User: I have a target and a nanobody to improve against it. The target is a VapC-family toxin from bacteria, the toxin half of a type II toxin-antitoxin system.
Target sequence: MSSRLLLDTHVALWWFSANPRLNAESLEEIAQSECWLSAASVWEVAIKFKLGKLPITPTAFLVAANVGGFRLLNITPSHTIATADLPVFHSDPFDRLLLAQAKLEKLTLITADNTLLAYGKNVRCL
Starting nanobody: QVQLVETGGGLVQAGGSLRLSCVASGGTYIILSMGWFRQAPGKERDFVAGILIIGGYTYYQDSVKGRFTISRDNAKNTVYLQMNSLKPEDTAVYYCKAFAPSRSNPRDVDLVWGRGTLVTVSS

Predicted structure:
Amino acid sequence: MSSRLLLDTHVALWWFSANPRLNAESLEEIAQSECWLSAASVWEVAIKFKLGKLPITPTAFLVAANVGGFRLLNITPSHTIATADLPVFHSDPFDRLLLAQAKLEKLTLITADNTLLAYGKNVRCL
Amino acid sequence: QVQLVETGGGLVQAGGSLRLSCVASGGTYIILSMGWFRQAPGKERDFVAGILIIGGYTYYQDSVKGRFTISRDNAKNTVYLQMNSLKPEDTAVYYCKAFAPSRSNPRDVDLVWGRGTLVTVSS
Repeated sequence: MSSRLLLDTHVALWWFSANPRLNAESLEEIAQSECWLSAASVWEVAIKFKLGKLPITPTAFLVAANVGGFRLLNITPSHTIATADLPVFHSDPFDRLLLAQAKLEKLTLITADNTLLAYGKNVRCL
Repeated sequence: QVQLVETGGGLVQAGGSLRLSCVASGGTYIILSMGWFRQAPGKERDFVAGILIIGGYTYYQDSVKGRFTISRDNAKNTVYLQMNSLKPEDTAVYYCKAFAPSRSNPRDVDLVWGRGTLVTVSS
């Protein structure tokens, strides 16, 4: 049975680039899973690219996701409404949206930020 | 299956420069990213630099930032490592690595290593 994963922005970038932050086991597990990337992550890349904080364009990020076989998850009003139901443990709007999407779409959110574990069992930290 | 051939290693004086090349060939894979690792005698293989082939996103080990530059020529399926301001501690066998999802099933990835090229930096 394959897992259904939603990768946060940084984990997705690490996977596309085979960044050593991902060990061989994690790289392979993600490869064998049904993987999703949110439009929220593409938006986060766009903001960081414009600010000079991330040198990859949002278009290139999206193309990498397509080549890597990721499914793309649109943002819906239901997703955005659901962010209001999240406890205020974490204030980053991108993380809150990913958490809401993962919960509603029954995906496991994969993150490097262990503070997100407080949101529930559908969050895994690397 | 993808095969990698590194070239450009050799002996160089401290403070000098060297350019490594890694050519990827064979198979029906799409190479998503490539990178360089190095292994000094008696040590583990350490990451040096990587590049996402689409978009040219690069990342570096802290010890080489500002001295080494990774770049790509997509038409030739080649990545380069320009190594400037070389130090004796940069002496190692340099290995190219490729991360290549299968074209028939992108979730079947192929993590491929080259045979290595020796770089010796003398004082």
How does the starting design sit on the target?

Advisor: Residues are numbered straight along each chain, not by an antibody scheme. The structures are predicted, and each verdict on binding rests on how well those predicted interfaces score, so nothing here is measured.

The nanobody covers a largely greasy patch of the toxin, built from helices and the loops beside them. In CDR1, binder Ile30 and Leu32 rest on target Val67, and Leu32 also meets target Phe16 and Ala64. Binder Ser33 uses its side chain to hydrogen-bond the backbone of target Phe16 and Ser17. In CDR2, Leu52, Ile54 and Tyr57 cover nonpolar target residues, while Tyr59 hydrogen-bonds through its side chain to the backbone of target Ser17. Framework Phe47 touches target Pro20. In CDR3, Phe99 sits among target Trp15, Phe16, Ala18 and Leu27, with Val109 and Leu111 close by.

User: Start with CDR3. What does F99K do?

Advisor: Phe99 is the aromatic residue lying against target Trp15, Phe16, Ala18 and Leu27. The swap is predicted to weaken binding greatly, so the starting design remains the working design. The model finds no placement for Lys99 that it trusts. Probably a charged chain is a poor replacement for an aromatic ring in such a nonpolar pocket.

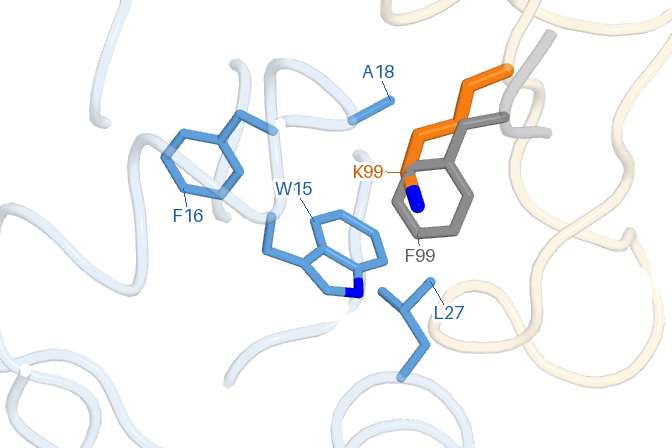
F99K, with the old side chain in gray, the new one in orange and target Trp15, Phe16, Ala18 and Leu27 in blue. Dashes in these pictures mark polar contacts in a single prediction; only those that persist from model to model count as bonds in the text.

User: Next is S33D, in CDR1.

Advisor: Ser33 is small, and its side chain hydrogen-bonds the backbone of target Phe16 and Ser17. With Asp there, binding is predicted to weaken greatly, and the swap is dropped. No reliable pose emerges. Asp is bulkier than Ser and negatively charged, and either property could upset this close contact.

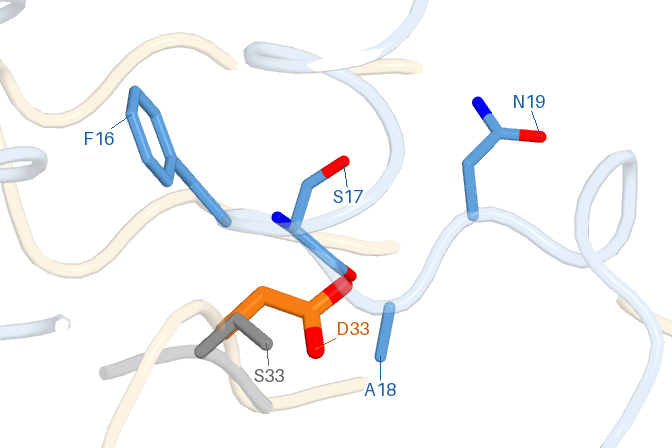
S33D, shown with target Phe16, Ser17, Ala18 and Asn19.

User: What about S33L together with R107Y?

Advisor: Ser33 has the hydrogen bonds just described; Arg107, in CDR3, only grazes target Ala31, Gln32 and Ser33. The pair is predicted to weaken binding by a wide margin, and the working design is unchanged. Again the model can't place the variant with confidence. Leu is larger than Ser and can't hydrogen-bond through its side chain, a plausible part of the loss, but the pair doesn't show how much belongs to either swap.

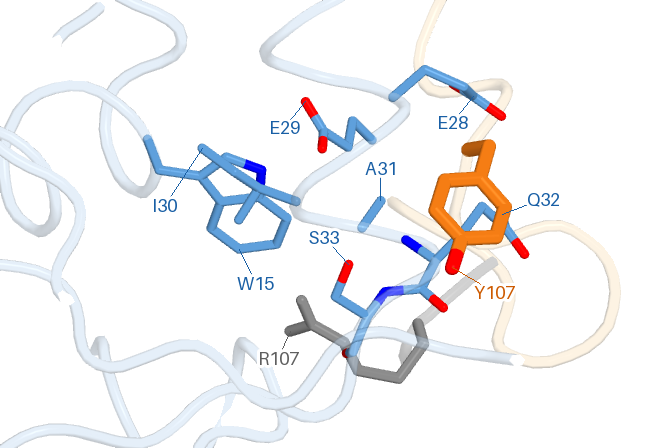
R107Y, shown with target Trp15, Glu28, Glu29, Ile30, Ala31, Gln32 and Ser33.

User: Now I54N with P106I.

Advisor: Ile54, in CDR2, lies on target Ala60, Val63 and Val67, whereas Pro106, in CDR3, has only marginal contact with Val67, Gly68 and Gly69. This round is predicted to weaken binding greatly, so neither swap is kept. There is no dependable pose to compare. Polar Asn is likely a bad match for the nonpolar surface under position 54, though the two swaps were not separated.

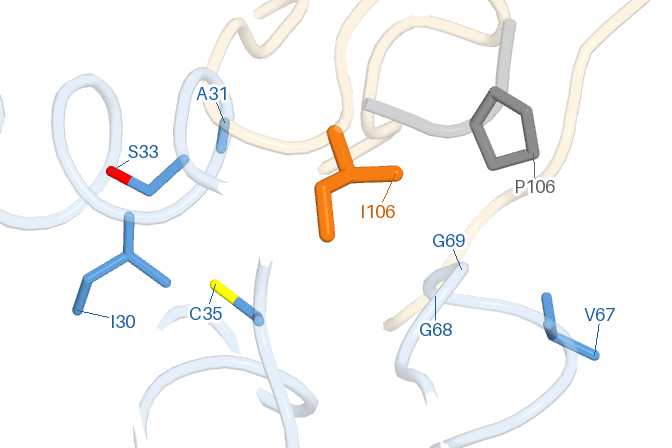
P106I, shown with target Ile30, Ala31, Ser33, Cys35, Val67, Gly68 and Gly69.

User: Try L32M in CDR1.

Advisor: Leu32 touches target Phe16, Ala64 and Val67. Here the swap is predicted to strengthen binding, and L32M joins the working design. Met32 keeps Phe16 and Val67 and adds Trp15; it gives up Ala64, which binder Ile54 now covers. A likely reason is that Met is long and flexible yet still nonpolar, so it can reach the neighbouring aromatic ring.

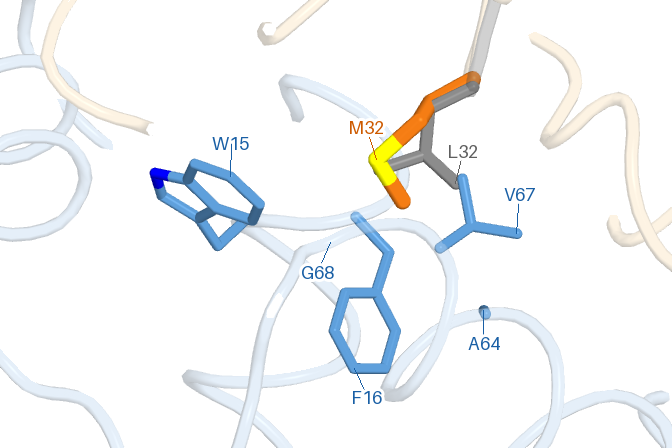
L32M, shown with target Trp15, Phe16, Ala64, Val67 and Gly68.

User: With Met32 in place, what does P106F do?

Advisor: Pro106 has no lasting contact with the target in this design. Binding is predicted to stay about the same, and Pro106 is kept. Phe106 finds no steady partner either, which fits the flat result: a large ring adds little if it has nothing to lie against.

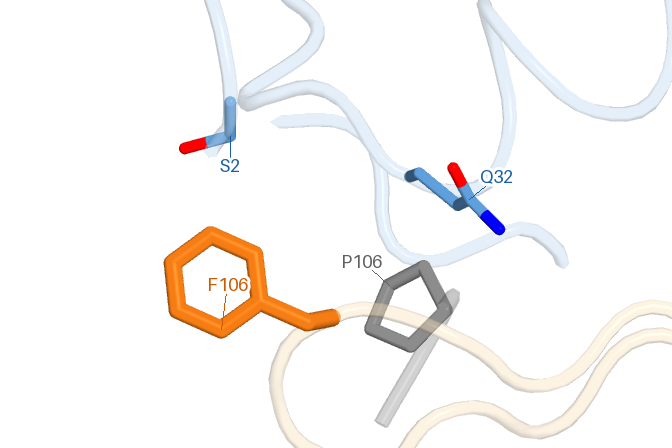
P106F, shown with target Ser2 and Gln32.

User: Back to position 33, with S33T. It keeps the hydroxyl.

Advisor: It does, and Ser33 is using its side chain to hydrogen-bond the backbone of target Ser17. Even so, S33T is predicted to weaken binding greatly, and Ser33 stays. The model gives no trustworthy pose for Thr33. Since Thr differs from Ser by just one methyl group, the likely problem is size: there may be no room for more than Ser.

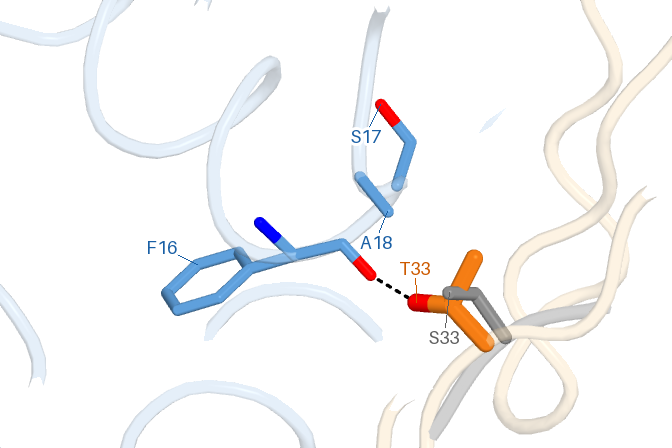
S33T, shown with target Phe16, Ser17 and Ala18.

User: And Y59N, at the end of CDR2?

Advisor: Tyr59 hydrogen-bonds through its side chain to the backbone of target Ser17 and also lies on Ser17 and Asn19. The change is predicted to cost a great deal of binding, so the working design keeps Tyr59. No confident arrangement is found for Asn59. Asn is polar too, but much shorter and without a ring, so it probably can't do both of Tyr's jobs.

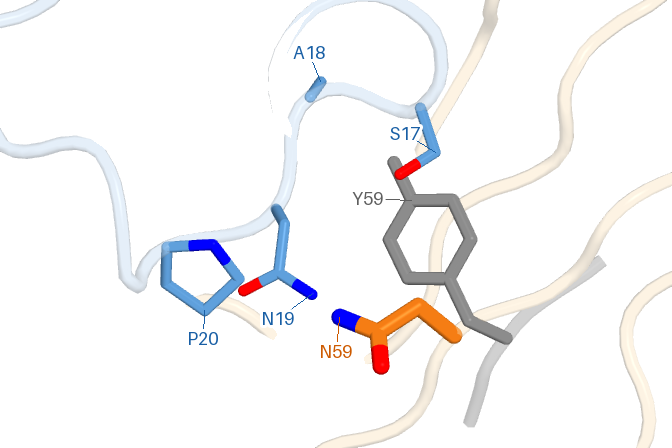
Y59N, shown with target Ser17, Ala18, Asn19 and Pro20.

User: S33R and F99Q, made together?

Advisor: Ser33 holds the backbone of target Ser17, and Phe99 fills the space among Trp15, Phe16, Ala18 and Leu27. Together the swaps are predicted to weaken binding severely, and both are rejected. The variant has no pose worth trusting. A long charged chain replaces a tiny one, and a polar chain replaces an aromatic ring; either could hurt, and this round can't divide the blame.

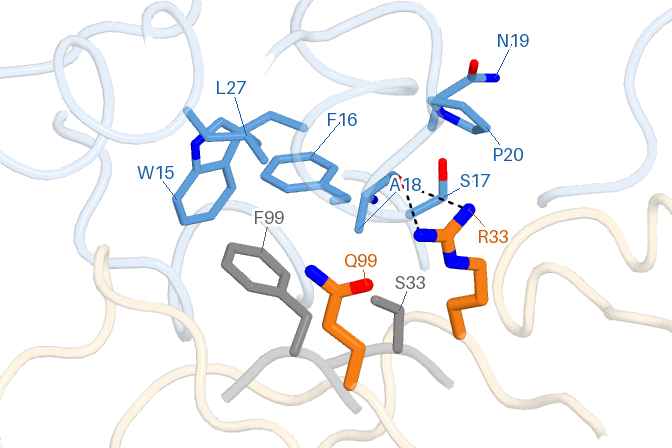
S33R and F99Q, shown with target Trp15, Phe16, Ser17, Ala18, Asn19, Pro20 and Leu27.

User: Now I53L in CDR2 with N105R in CDR3.

Advisor: Neither Ile53 nor Asn105 has a steady contact with the target. The pair is predicted to strengthen binding, and both swaps are carried forward. Oddly, Leu53 and Arg105 don't settle on the target either. Nearby, binder Arg103 gains target Gly69 while Val109 loses Ala31. The contacts don't explain the gain, nor do they show which swap matters.

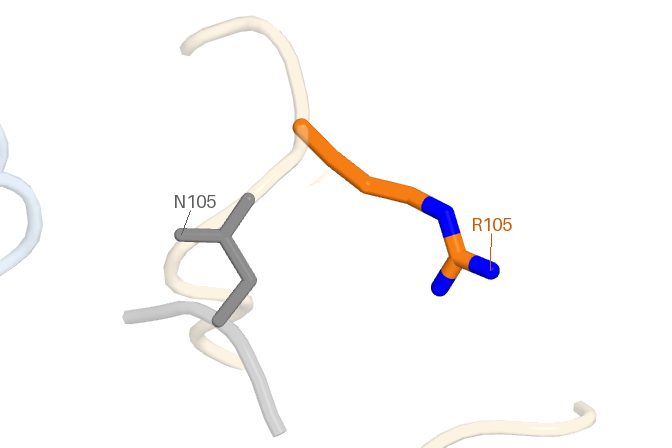
N105R, with no target residue close enough to be drawn.

User: P101V and D108E next, both in CDR3.

Advisor: Pro101 rests on target Trp15; Asp108 has no steady contact. This pair, too, is predicted to strengthen binding, and both swaps enter the working design. Val101 still rests on Trp15, and Glu108 still touches nothing. Around them, Arg107 gains target Gly68 and Val109 gains Glu28, while Arg103 lets go of Gly69 and Arg105 comes near target Arg71, a pairing of like charges that should not help. The loop may simply settle better overall, but the credit can't be assigned to one swap.

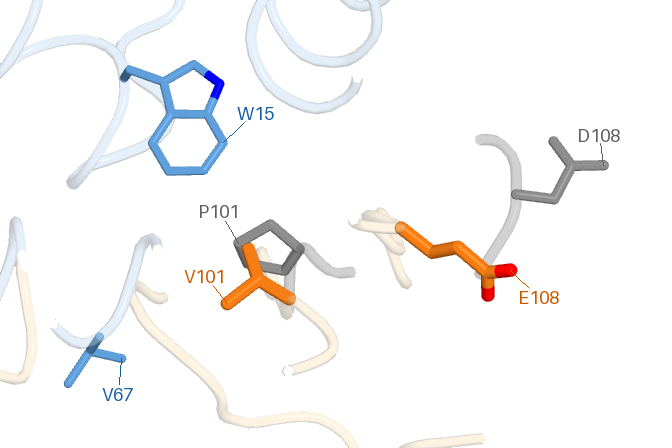
P101V and D108E, shown with target Trp15 and Val67.

User: What does I30F do in CDR1?

Advisor: Ile30 makes one contact, with target Val67. The swap is predicted to leave binding about where it was, so Ile30 remains. Phe30 rests on Val67 just as Ile did, and one nonpolar side chain seems to serve as well as the other.

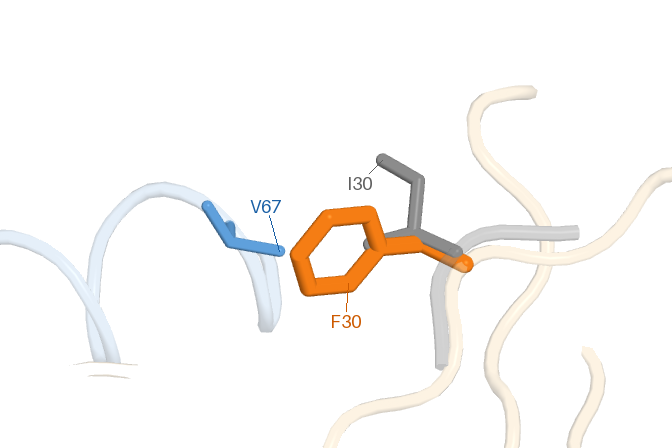
I30F, shown with target Val67.

User: V109P and L111S together?

Advisor: Val109 touches target Glu28, and Leu111 covers Ala24 and Leu27. Binding is predicted to weaken greatly, and the working design stands. Pro109 moves to target Ala31, while Ser111 touches nothing. Other CDR3 contacts shift as well, with Val101 losing Trp15. Replacing a greasy Leu with a small polar Ser probably gives up nonpolar cover, but Pro109 may share the blame.

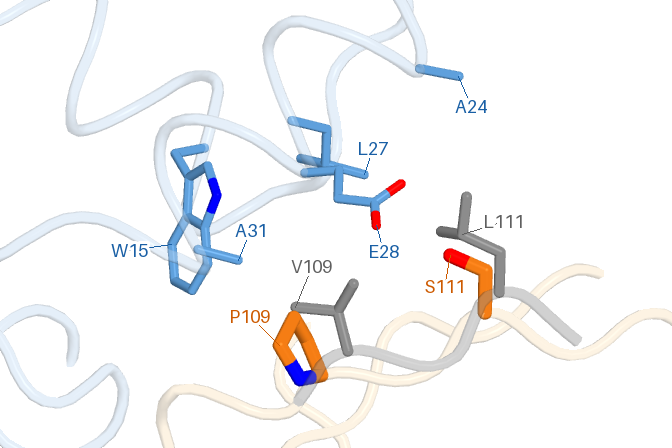
V109P and L111S, shown with target Trp15, Ala24, Leu27, Glu28 and Ala31.

User: Position 99 again, this time with a nonpolar residue: F99V.

Advisor: Phe99 still sits among target Trp15, Phe16, Ala18 and Leu27. F99V is predicted to weaken binding by a large margin, so Phe99 is retained. Val99 reaches only Ala18, and Val101 loses Trp15, though Val109 picks it up. Val is nonpolar but small, which suggests that this pocket needs the bulk of the ring as well as its greasiness.

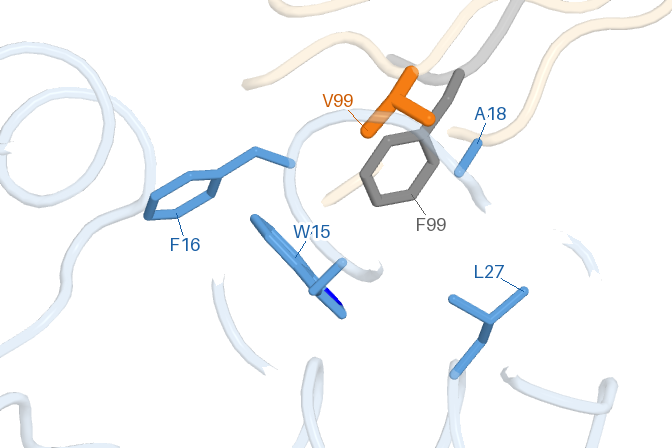
F99V, shown with target Trp15, Phe16, Ala18 and Leu27.

User: R107S with L111E?

Advisor: By now Arg107 hydrogen-bonds through its side chain to the backbone of target Ala31, Gly68 and Gly69, and Leu111 covers Ala24 and Leu27. The double swap is predicted to weaken binding greatly, and it is set aside. The model offers no firm pose. Ser is too short to replace Arg's reach, and Glu puts a charge where a nonpolar chain was, so both changes are suspects.

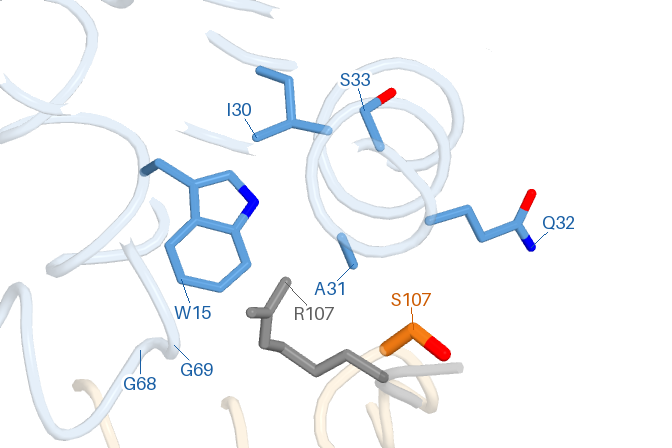
R107S, shown with target Trp15, Ile30, Ala31, Gln32, Ser33, Gly68 and Gly69.

User: Something gentler in CDR2: I54L and Y57F.

Advisor: Ile54 covers target Ala60, Val63, Ala64 and Val67; Tyr57 lies on Leu13, Pro55 and Ile56. The pair is predicted to weaken binding, though less drastically than many earlier swaps, and the working design is kept. Leu54 loses Ala60 but holds the other three, while Phe57 trades Ile56 for Leu54 of the target. The different shape of Leu may fit less snugly, but the missing Tyr hydroxyl could matter too.

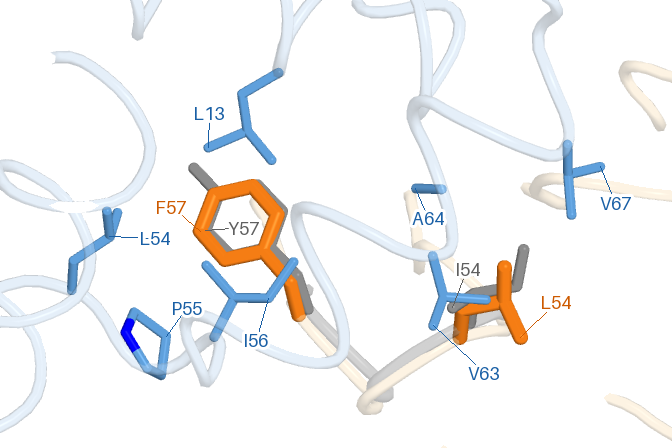
I54L and Y57F, shown with target Leu13, Leu54, Pro55, Ile56, Val63, Ala64 and Val67.

User: And S102G with S104E, in CDR3?

Advisor: Neither serine has a steady contact with the target. Binding is predicted to be essentially unchanged, so the working design keeps both. Gly102 and Glu104 don't touch the target either. Neighbours rearrange: Val101 moves from Trp15 to Val67, Pro106 gains Gly68 and Gly69, and Met32 loses Val67. These gains and losses may roughly cancel.

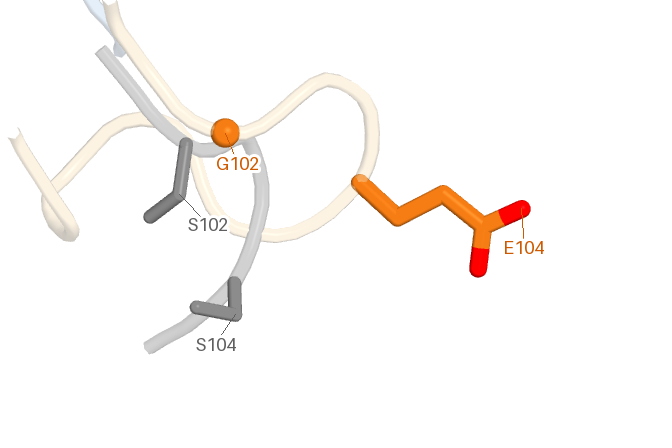
S102G and S104E, with no target residue close enough to be drawn.

User: L52N and R105H?

Advisor: Leu52, in CDR2, rests on target Phe16 and Ser17, and Arg105 sits near the like-charged Arg71. The pair is predicted to weaken binding greatly, and neither swap is adopted. Asn52 gains a side-chain hydrogen bond to the backbone of Phe16 and still touches Ser17, but its packing on the Phe16 ring is gone. His105 has no steady contact. Losing nonpolar cover at 52 is a likely cause, though not one this pair isolates.

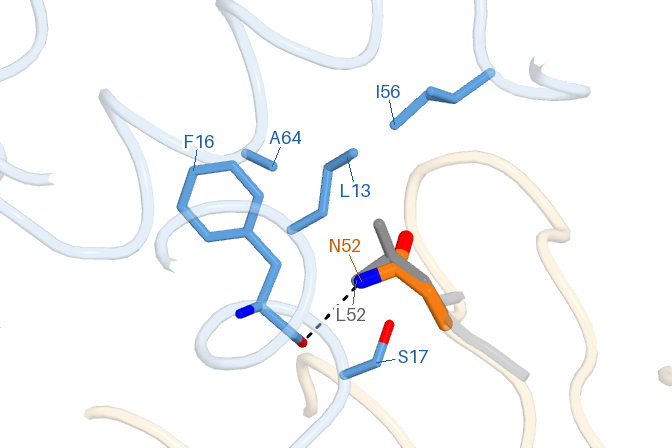
L52N, shown with target Leu13, Phe16, Ser17, Ile56 and Ala64.

User: So which design comes out best overall?

Advisor: The working design after P101V and D108E is the best of all. It carries five swaps, L32M, I53L, P101V, N105R and D108E, and is predicted to bind far more strongly than the starting design.
Final nanobody: QVQLVETGGGLVQAGGSLRLSCVASGGTYIIMSMGWFRQAPGKERDFVAGILLIGGYTYYQDSVKGRFTISRDNAKNTVYLQMNSLKPEDTAVYYCKAFAVSRSRPREVDLVWGRGTLVTVSS

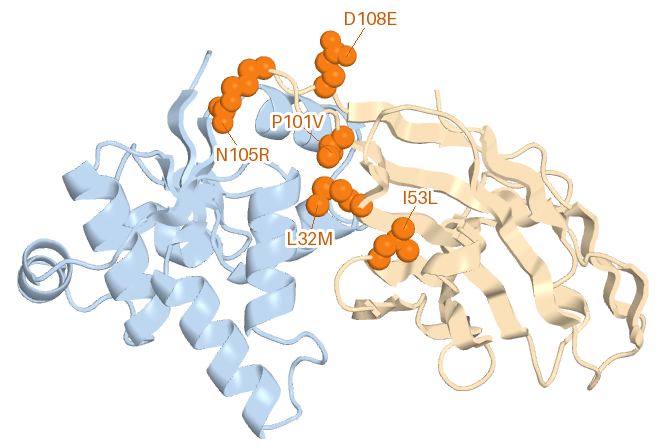
The whole final complex, with the target in pale blue, the binder in pale orange and the side chains that differ from the start as orange spheres.

User: What does this target want from a binder, then?

Advisor: The predictions favor nonpolar cover with a few well-placed polar contacts. The clearest need is a large aromatic at binder position 99, against target Trp15, Phe16, Ala18 and Leu27: Lys and Val each fail there alone, and Gln fails in a pair. Position 33 favors Ser, small and able to hydrogen-bond the backbone of target Ser17. Asp and Thr are each costly there alone, as are Leu and Arg in pairs, and all four are larger than Ser. Tyr59 reaches the same backbone, and Asn can't stand in for it.

At position 32, flexible, nonpolar Met is favored over Leu. Position 30 accepts Ile or Phe against target Val67. Nonpolar chains also look right at 52, 54 and 111, and Arg at 107, but the evidence there comes only from paired swaps. So does any case for keeping Tyr57 or Val109.

What to avoid is charge or lost bulk in the pocket around Phe99, and extra size at 33. Residues off the interface are harder to read. Changes at 102 and 104 together, or at 106 alone, make little difference, yet I53L with N105R is predicted to help without either touching the target. P101V with D108E helps too, and for both pairs the share owed to each swap remains open.